The starting design was a 93-residue minibinder modelled against a PaaI family thioesterase from Eubacteriales. All structures and binding outcomes described here came from computation rather than measurement.

Target sequence: MDEKNRTGLTESAEEGGTFADAWKHGKEPGTGPEDFRKLVGFEIVERGMGYAKGELAVKPCHLNVLGVIHGGVLFTIADTTSGAAASAGRPYAVPTVNGSINYLKAGKNTEKIIAEAEEIKNGRNFSVCVCSIYDDRGELLATTTMTFFHLMPPAGQ

Starting binder sequence: SIRAALEELLARGRGVMTNKDMKEVLERLRAAVPSEKDKKMIQRLLNSESLEDDAYPDDAFNRFEFLMKQVASEPAVAVLREVLARAEARARQ

The predicted pose of the binder on its target:
Amino acid sequence: MDEKNRTGLTESAEEGGTFADAWKHGKEPGTGPEDFRKLVGFEIVERGMGYAKGELAVKPCHLNVLGVIHGGVLFTIADTTSGAAASAGRPYAVPTVNGSINYLKAGKNTEKIIAEAEEIKNGRNFSVCVCSIYDDRGELLATTTMTFFHLMPPAGQ
Amino acid sequence: SIRAALEELLARGRGVMTNKDMKEVLERLRAAVPSEKDKKMIQRLLNSESLEDDAYPDDAFNRFEFLMKQVASEPAVAVLREVLARAEARARQ
Repeated sequence: MDEKNRTGLTESAEEGGTFADAWKHGKEPGTGPEDFRKLVGFEIVERGMGYAKGELAVKPCHLNVLGVIHGGVLFTIADTTSGAAASAGRPYAVPTVNGSINYLKAGKNTEKIIAEAEEIKNGRNFSVCVCSIYDDRGELLATTTMTFFHLMPPAGQ
Repeated sequence: SIRAALEELLARGRGVMTNKDMKEVLERLRAAVPSEKDKKMIQRLLNSESLEDDAYPDDAFNRFEFLMKQVASEPAVAVLREVLARAEARARQ
């Protein structure tokens, strides 16, 4: 990681359709908070209409003293990956309204975790996504359900 | 190029194509694409409330446009060109 990425103000110029790029449609440049994605260190590696895949290379800062991945890390990657799925093709922000997570297995002895999100409801004002998080052996670590609100201007209402 | 042709057609289609026009393109394209991943993505949009809700026509088109760019191919261009031509002819009435 270069010096620019450690200042609390990160570059938003990464390739591959990052979650940060999706937020630009609803915000003025240079006015938002620091890019949380780069702080945590996860990447959106695949994105389609109503689908996204996120990956995190596991580092010591993600673990507790027992070598277990922190539950907050799992929630973070699920929230961001789900948001990438819900925001695809929407030129406005889709903030999280609600999220629930079930922690199904301790995340230990893995170099990577993988999140796969699918939009299961494409409503007028809300999206609902499910996300599954796996370790690098394919074991299911957690599942989430996330609800997002569509911050679009009222046109026909 | 395929991408350039598709983008030109999509730009012309905004505000002209109805939800019914978009559904026709998606149904025909779903039948033509070889990838199960692409078929699933197309079906996800076909199942969306945005294609049934006339209150937000630009929102439906935004997701349609995003999807079409992801499956950009000769069949996508061909189907879109045909449906768009009919939509444009209808709009001149």

The binder faced the target with its third and fourth helices and the loop between them. From helix 3, Met41 and Leu45 rested against target Met49, while Lys37 and Arg44 formed salt bridges with target Glu46 and Glu118, respectively. The binder's loop, through Ser48, Glu49, Asp53 and Tyr56, followed the target from Lys121 to Arg124. On helix 4, Asp59, Asn62, Arg63 and Phe66 covered the target loop from Ala88 to Tyr92, and Gln70 reached the backbone of target Arg47 and Met49.

Each design made one or two swaps in the parent sequence, meaning the best binder sequence up to that point.

## Design 1: position 63

Swapping Arg63 to Gln raised predicted affinity. The arginine, on helix 4, had formed a salt bridge with target Glu119 and hydrogen bonds to the backbone of target Ala85 and Ala88, but it also lay close to the positive charge of target Arg90. Glutamine instead touched target Gly89 and hydrogen-bonded to target Asn122. Relief of charge repulsion may have helped outweigh the lost bonds. This design became the parent sequence.

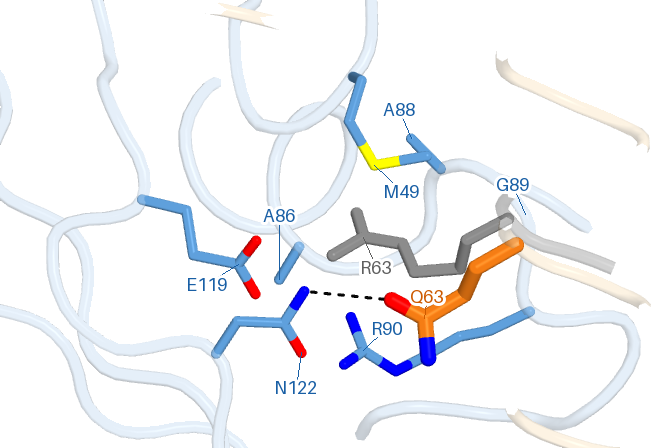
Arg63 to Gln near target Gly89, Arg90, Glu119 and Asn122, with the old side chain in gray, the new one in orange and target residues in blue. Throughout, dashed lines are the polar contacts of just the one model drawn; the text goes by what most predictions agree on, which may be fewer bonds.

## Design 2: positions 50 and 63

Ser50 to Tyr with Gln63 to Tyr ranked far lower, and neither swap was kept. Binder Ser50, in the loop, had made no stable target contact, whereas Gln63 had bonded to target Asn122. The variant could not be placed reliably on the target, so its contacts were unknown. An aromatic ring may have been too bulky at either site.

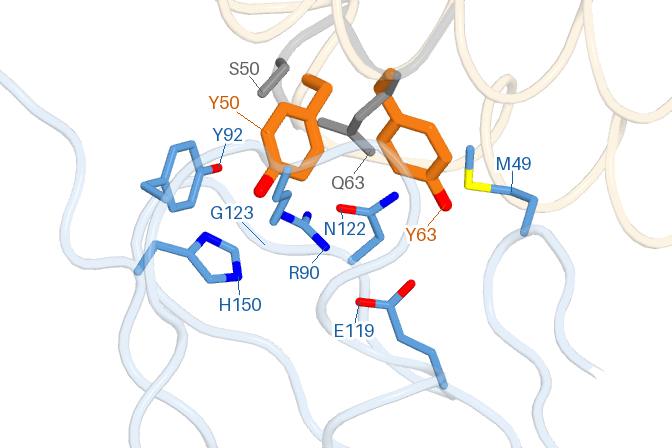
Gln63 to Tyr and Ser50 to Tyr, laid onto the parent's pose near target Met49, Arg90, Tyr92 and Asn122.

## Design 3: positions 35 and 48

The combination of Ser35 to Asp and Ser48 to Ala was predicted to be beneficial. Both were binder loop positions. Residue 35 had no lasting target contact in either form, and residue 48 lay against target Asn122 with or without its hydroxyl. The contacts did not explain the gain or show which swap supplied it. Both were carried forward.

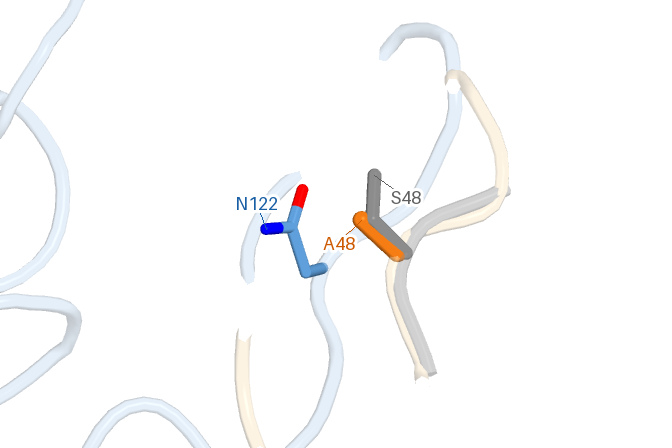
Ser48 to Ala beside target Asn122.

## Design 4: positions 37 and 44

With Lys37 to Arg and Arg44 to Val, both on helix 3, predicted affinity fell sharply. Binder Arg37 preserved the salt bridge to target Glu46 and added contact with target Tyr51. Valine at 44 lay against target Met49 and Gly50, but lacked the arginine's salt bridge to target Glu118 and its hydrogen bond to the Met49 backbone. Losing that long, charged side chain was the likelier cause, although it was not tested alone. The parent sequence stood.

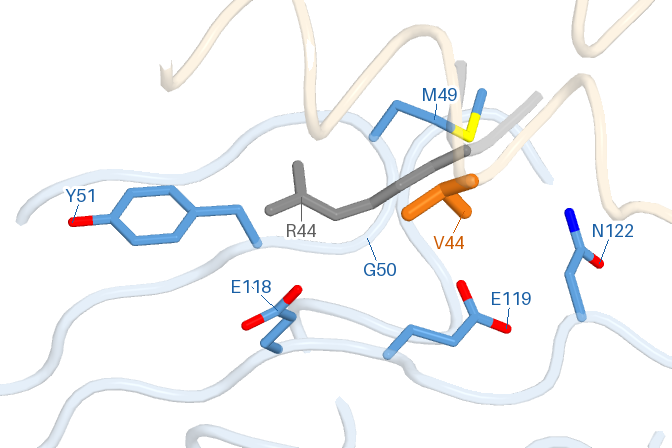
Arg44 to Val near target Met49, Gly50, Glu118 and Asn122.

## Design 5: positions 38 and 72

Asp38 to Glu together with Ala72 to Glu was predicted to be neutral. Neither binder position, the first on helix 3 and the second in a loop, engaged the target steadily before or after. A longer acid and an added charge appeared to be tolerated there, but the pair was not adopted.

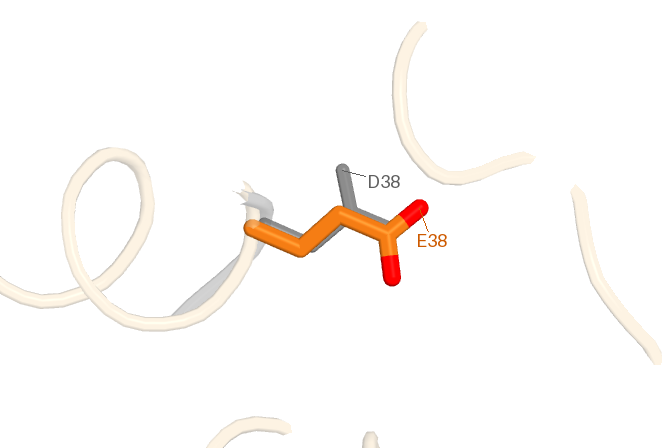
Asp38 to Glu, with no target residue close enough to be drawn.

## Design 6: position 13

Changing Gly13 to Ala left the ranking about the same. Alanine generally suits a helix better than glycine does, but this site on helix 1 lay outside the interface with either residue. The parent sequence kept its glycine.

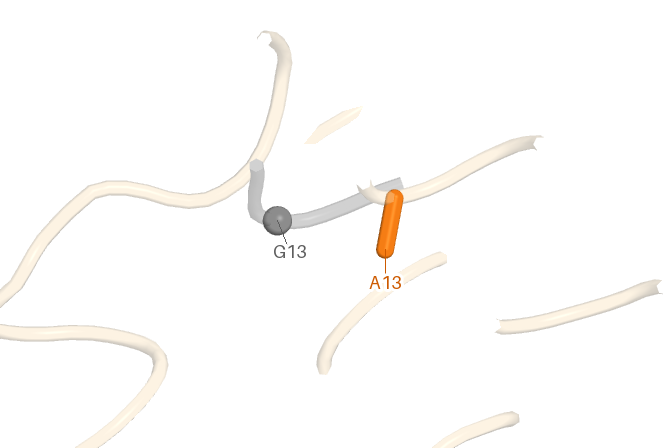
Gly13 to Ala, with no target residue within drawing range.

## Design 7: positions 45 and 67

Leu45 to Ala plus Leu67 to Asn was computed to be strongly unfavorable. In both versions, binder residue 45 on helix 3 only grazed target Met49, and residue 67 on helix 4 rested against it. Elsewhere, binder Met41 lost contact with target Gly48, Arg44 its bond to the target Met49 backbone, and Ala48 its contact with target Asn122. The leucines may have supported the helices and given the methionine a nonpolar surface. Both were retained.

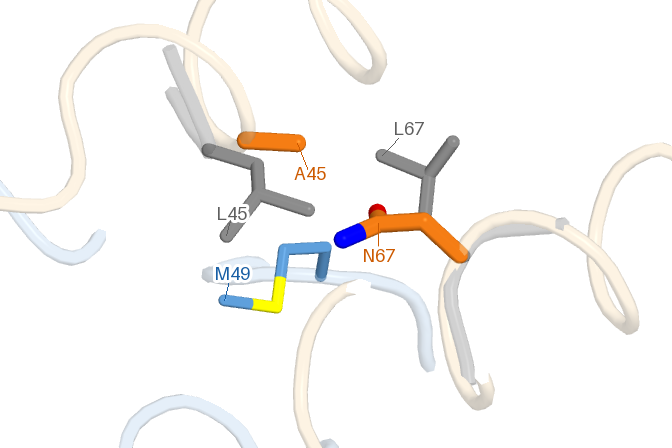
Leu67 to Asn and Leu45 to Ala around target Met49.

## Design 8: positions 57 and 72

A design carrying Pro57 to Leu and Ala72 to Glu ranked higher and became the parent sequence. Neither position held a steady target contact before or after, but the binder's loop engaged more closely. Glu49 gained a salt bridge to target Arg124, Asp53 settled against that same arginine, and Tyr56 gained a hydrogen bond to target Asn125.

Replacing the rigid proline at the start of helix 4 may have let the loop adjust. The neutral result of design 5, which included Glu72, fitted that reading, though neither swap was isolated.

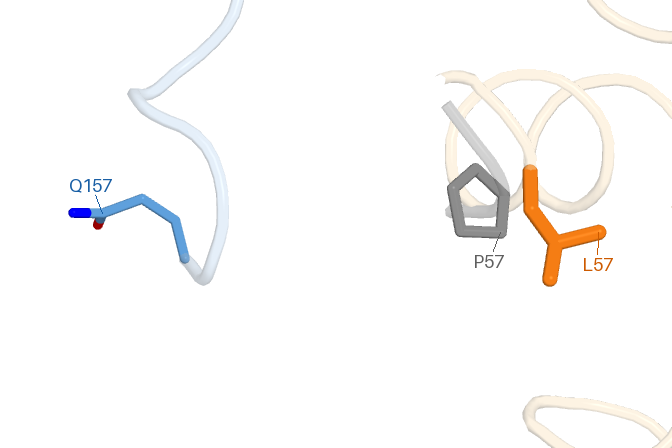
Pro57 to Leu, shown with target Gln157.

## Design 9: positions 44 and 53

Arg44 to Leu and Asp53 to Ala together caused a large fall in predicted affinity. Binder Leu44 touched target Glu119 and Asn122, giving up the arginine's bonds to target Glu118 and the Met49 backbone. Ala53 lost the aspartate's hold on target Arg124, and binder Glu49 and Tyr56 also lost contacts. Binder Lys40 picked up a salt bridge to target Glu118, apparently too little to make up for removing charge pairs from both helix 3 and the loop. The swaps were dropped.

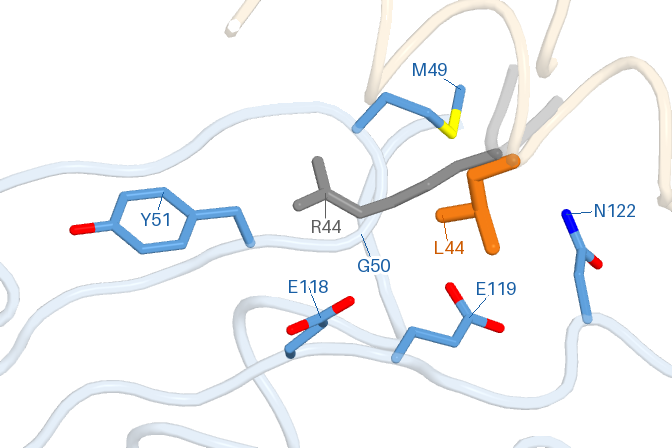
Arg44 to Leu near target Met49, Glu118, Glu119 and Asn122.

## Design 10: positions 53 and 63

Pairing Asp53 to Glu with Gln63 to Arg was predicted to be strongly deleterious. Binder Glu53 kept the salt bridge to target Arg124 but no longer nestled against it, and Tyr56 lost its bond to target Asn125. Arg63 regained the salt bridge to target Glu119 along with its closeness to target Arg90. Renewed repulsion and a disturbed loop could both have contributed, and the parent sequence was unchanged.

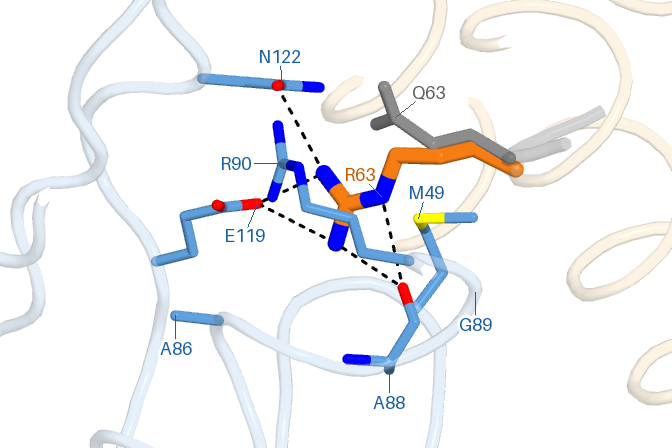
Gln63 to Arg among target Met49, Arg90, Glu119 and Asn122.

## Design 11: positions 48 and 63

Ala48 to Ser and Gln63 to Arg, both returns to starting residues, ranked lower and were not kept. Binder residue 48 still touched target Asn122. Arg63 kept a hydrogen bond to that asparagine and added bonds to target Glu119 and the target backbone, yet again sat near target Arg90. As in design 1, extra polar contacts seemed not to repay the cost of bringing like charges together, though Ser48 may have shared in the loss.

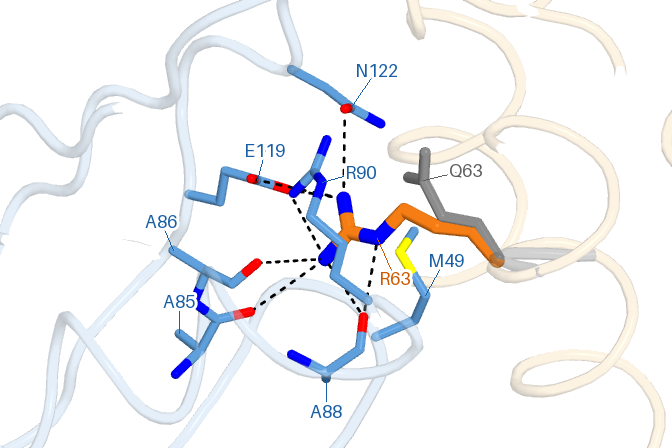
Gln63 to Arg near target Ala85, Ala86, Ala88, Arg90 and Glu119.

## Design 12: positions 53 and 67

After Asp53 to Glu and Leu67 to Ile, predicted affinity fell steeply. The contacts offered little explanation, since binder Glu53 still paired with target Arg124 and Ile67 still met target Met49. The longer acid may have strained the loop, or isoleucine, which branches next to the backbone, may have fitted helix 4 less well. Neither was carried forward.

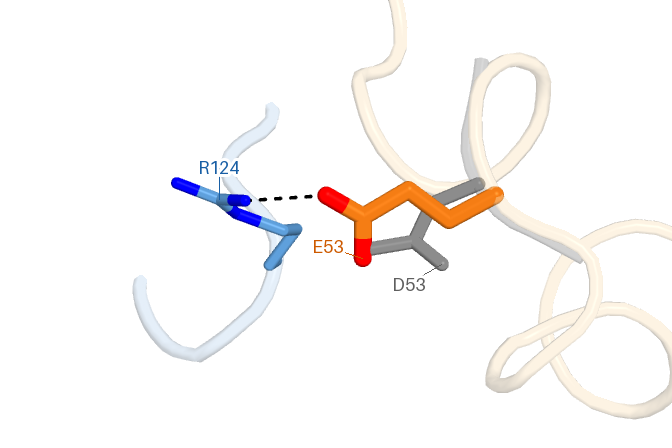
Asp53 to Glu beside target Arg124.

## Design 13: position 70

The single swap Gln70 to Asp was computed to be unfavorable. In the parent, this helix 4 glutamine only brushed target Arg47 and Gly48, and the shorter, charged aspartate made no stable contact. Farther away, binder Glu49 and Asp53 lost their salt bridges to target Arg124, suggesting a shift in how the binder sat. Glutamine stayed.

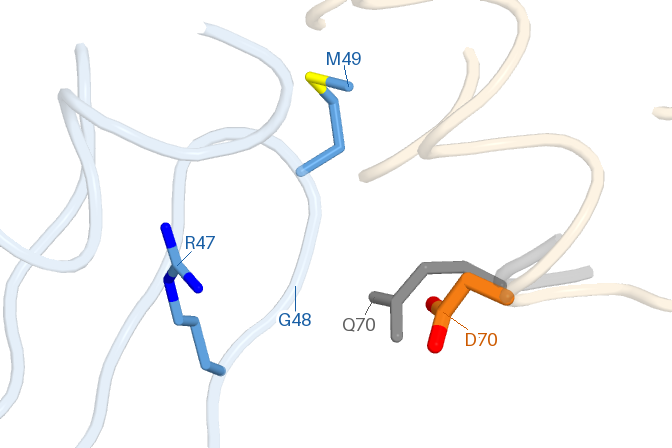
Gln70 to Asp near target Arg47, Gly48 and Met49.

## Design 14: positions 62 and 66

Asn62 to Phe with Phe66 to Ser, both on helix 4, lowered predicted affinity. Either residue at 62 lay against target Pro91. The ring of binder Phe66 had spanned target Gly48, Met49, Ala88 and Gly89, whereas serine reached only Gly89. Small residues like glycine and alanine leave room for a ring to lie close to the backbone, and uncovering that patch probably contributed to the loss. The design was set aside.

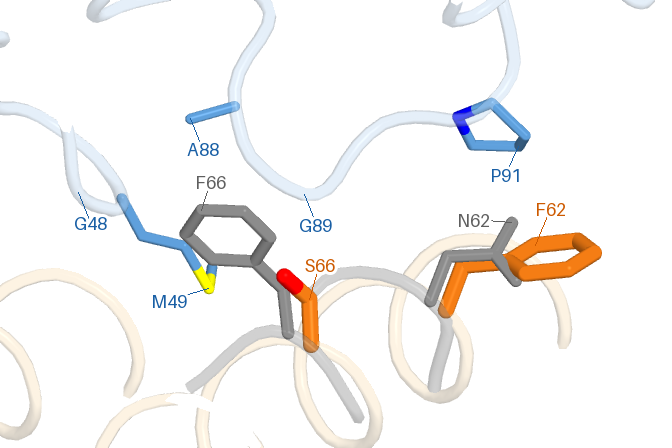
Phe66 to Ser and Asn62 to Phe over target Gly48, Met49, Ala88, Gly89 and Pro91.

## Design 15: positions 11 and 56

Ala11 to Glu alongside Tyr56 to Phe made no appreciable difference to predicted affinity. Binder position 11, on helix 1, stayed out of the interface. Phe56 kept the ring's contacts with target Arg124 and Met152 but lost the hydrogen bond to target Asn125, suggesting that the tyrosine hydroxyl was dispensable. The parent sequence remained as it was.

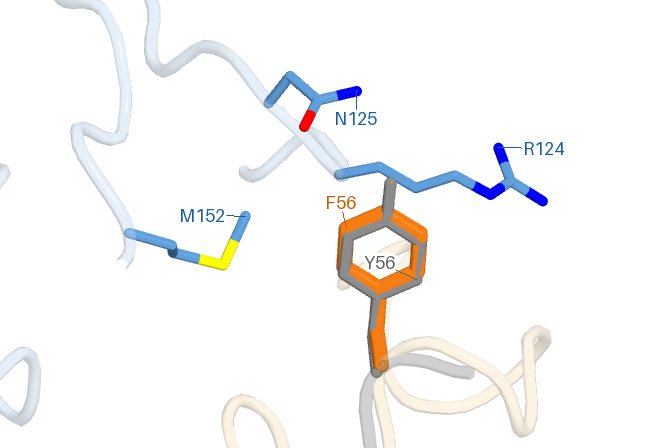
Tyr56 to Phe near target Arg124, Asn125 and Met152.

## Design 16: position 67

Leu67 to Trp ranked far lower and was discarded. Leucine had sat against target Met49, while the much larger tryptophan hardly reached it. Binder Met41 gained contact with target Tyr51, and Gln63 with target Met49, hinting that the interface had rearranged around a ring that fitted poorly. Hydrophobicity alone did not seem sufficient here.

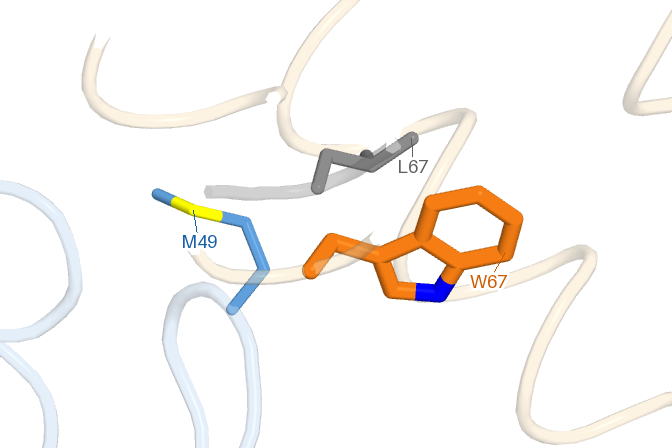
Leu67 to Trp beside target Met49.

## Design 17: positions 41 and 56

Met41 to Ile combined with Tyr56 to Ile was predicted to be highly deleterious. In the parent, binder Met41 had covered target Gly48 and Met49, and Tyr56 had met target Arg124, Asn125 and Met152. No dependable placement emerged for the variant. Isoleucine may have lacked the methionine's flexible reach or the tyrosine's flat face, but the effects could not be separated. Neither swap was kept.

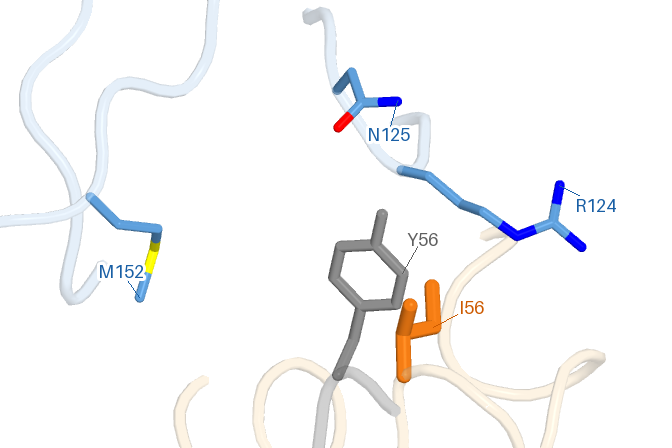
Tyr56 to Ile, shown with target Arg124, Asn125 and Met152.

## The final design and what the predictions favored

Design 8 was the best overall and ranked far higher than the start, with a confidently predicted interface. It carried Ser35 to Asp, Ser48 to Ala, Pro57 to Leu, Arg63 to Gln and Ala72 to Glu.

Final binder sequence: SIRAALEELLARGRGVMTNKDMKEVLERLRAAVPDEKDKKMIQRLLNAESLEDDAYLDDAFNQFEFLMKQVESEPAVAVLREVLARAEARARQ

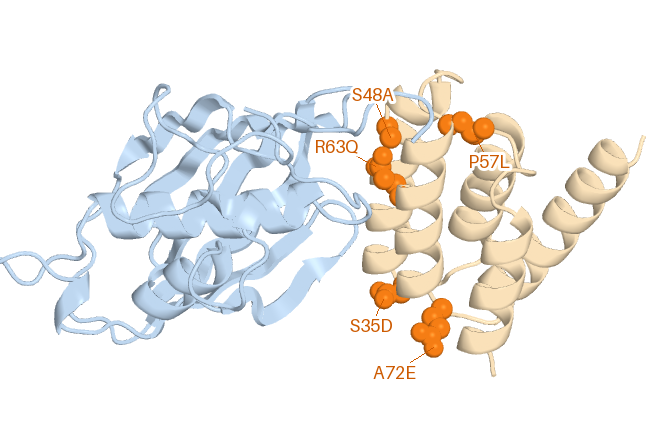
The final complex, with the target in pale blue, the binder in pale orange and side chains that differ from the start as orange spheres.

The predictions favored a fitted nonpolar surface around target Met49, supplied by binder Met41, an aromatic ring at 66 and leucine at 67. Beside it, they favored complementary charges, with binder Arg44 against target Glu118, Lys37 against target Glu46, Glu49 against target Lys121 and Arg124, and Asp53 against target Arg124. Tyrosine or phenylalanine served at binder position 56, next to target Arg124 and Met152, and neutral glutamine was the best residue tried at 63. Binder Asp59 and Asn62 completed the interface at target Tyr92 and Pro91. Glu49 and Asp59 were never varied, and many of the other preferences were inferred from paired swaps.

The clearest things to avoid in the binder, each shown by a single swap, were arginine at 63 beside target Arg90, tryptophan at 67 and aspartate at 70. Paired swaps also argued against aliphatic residues at 44, losing the ring at 56 or 66, and shortening or lengthening Asp53. Overall, the predictions favored keeping the shapes of the side chains around target Met49 and meeting the target's charges with opposite charges of suitable reach.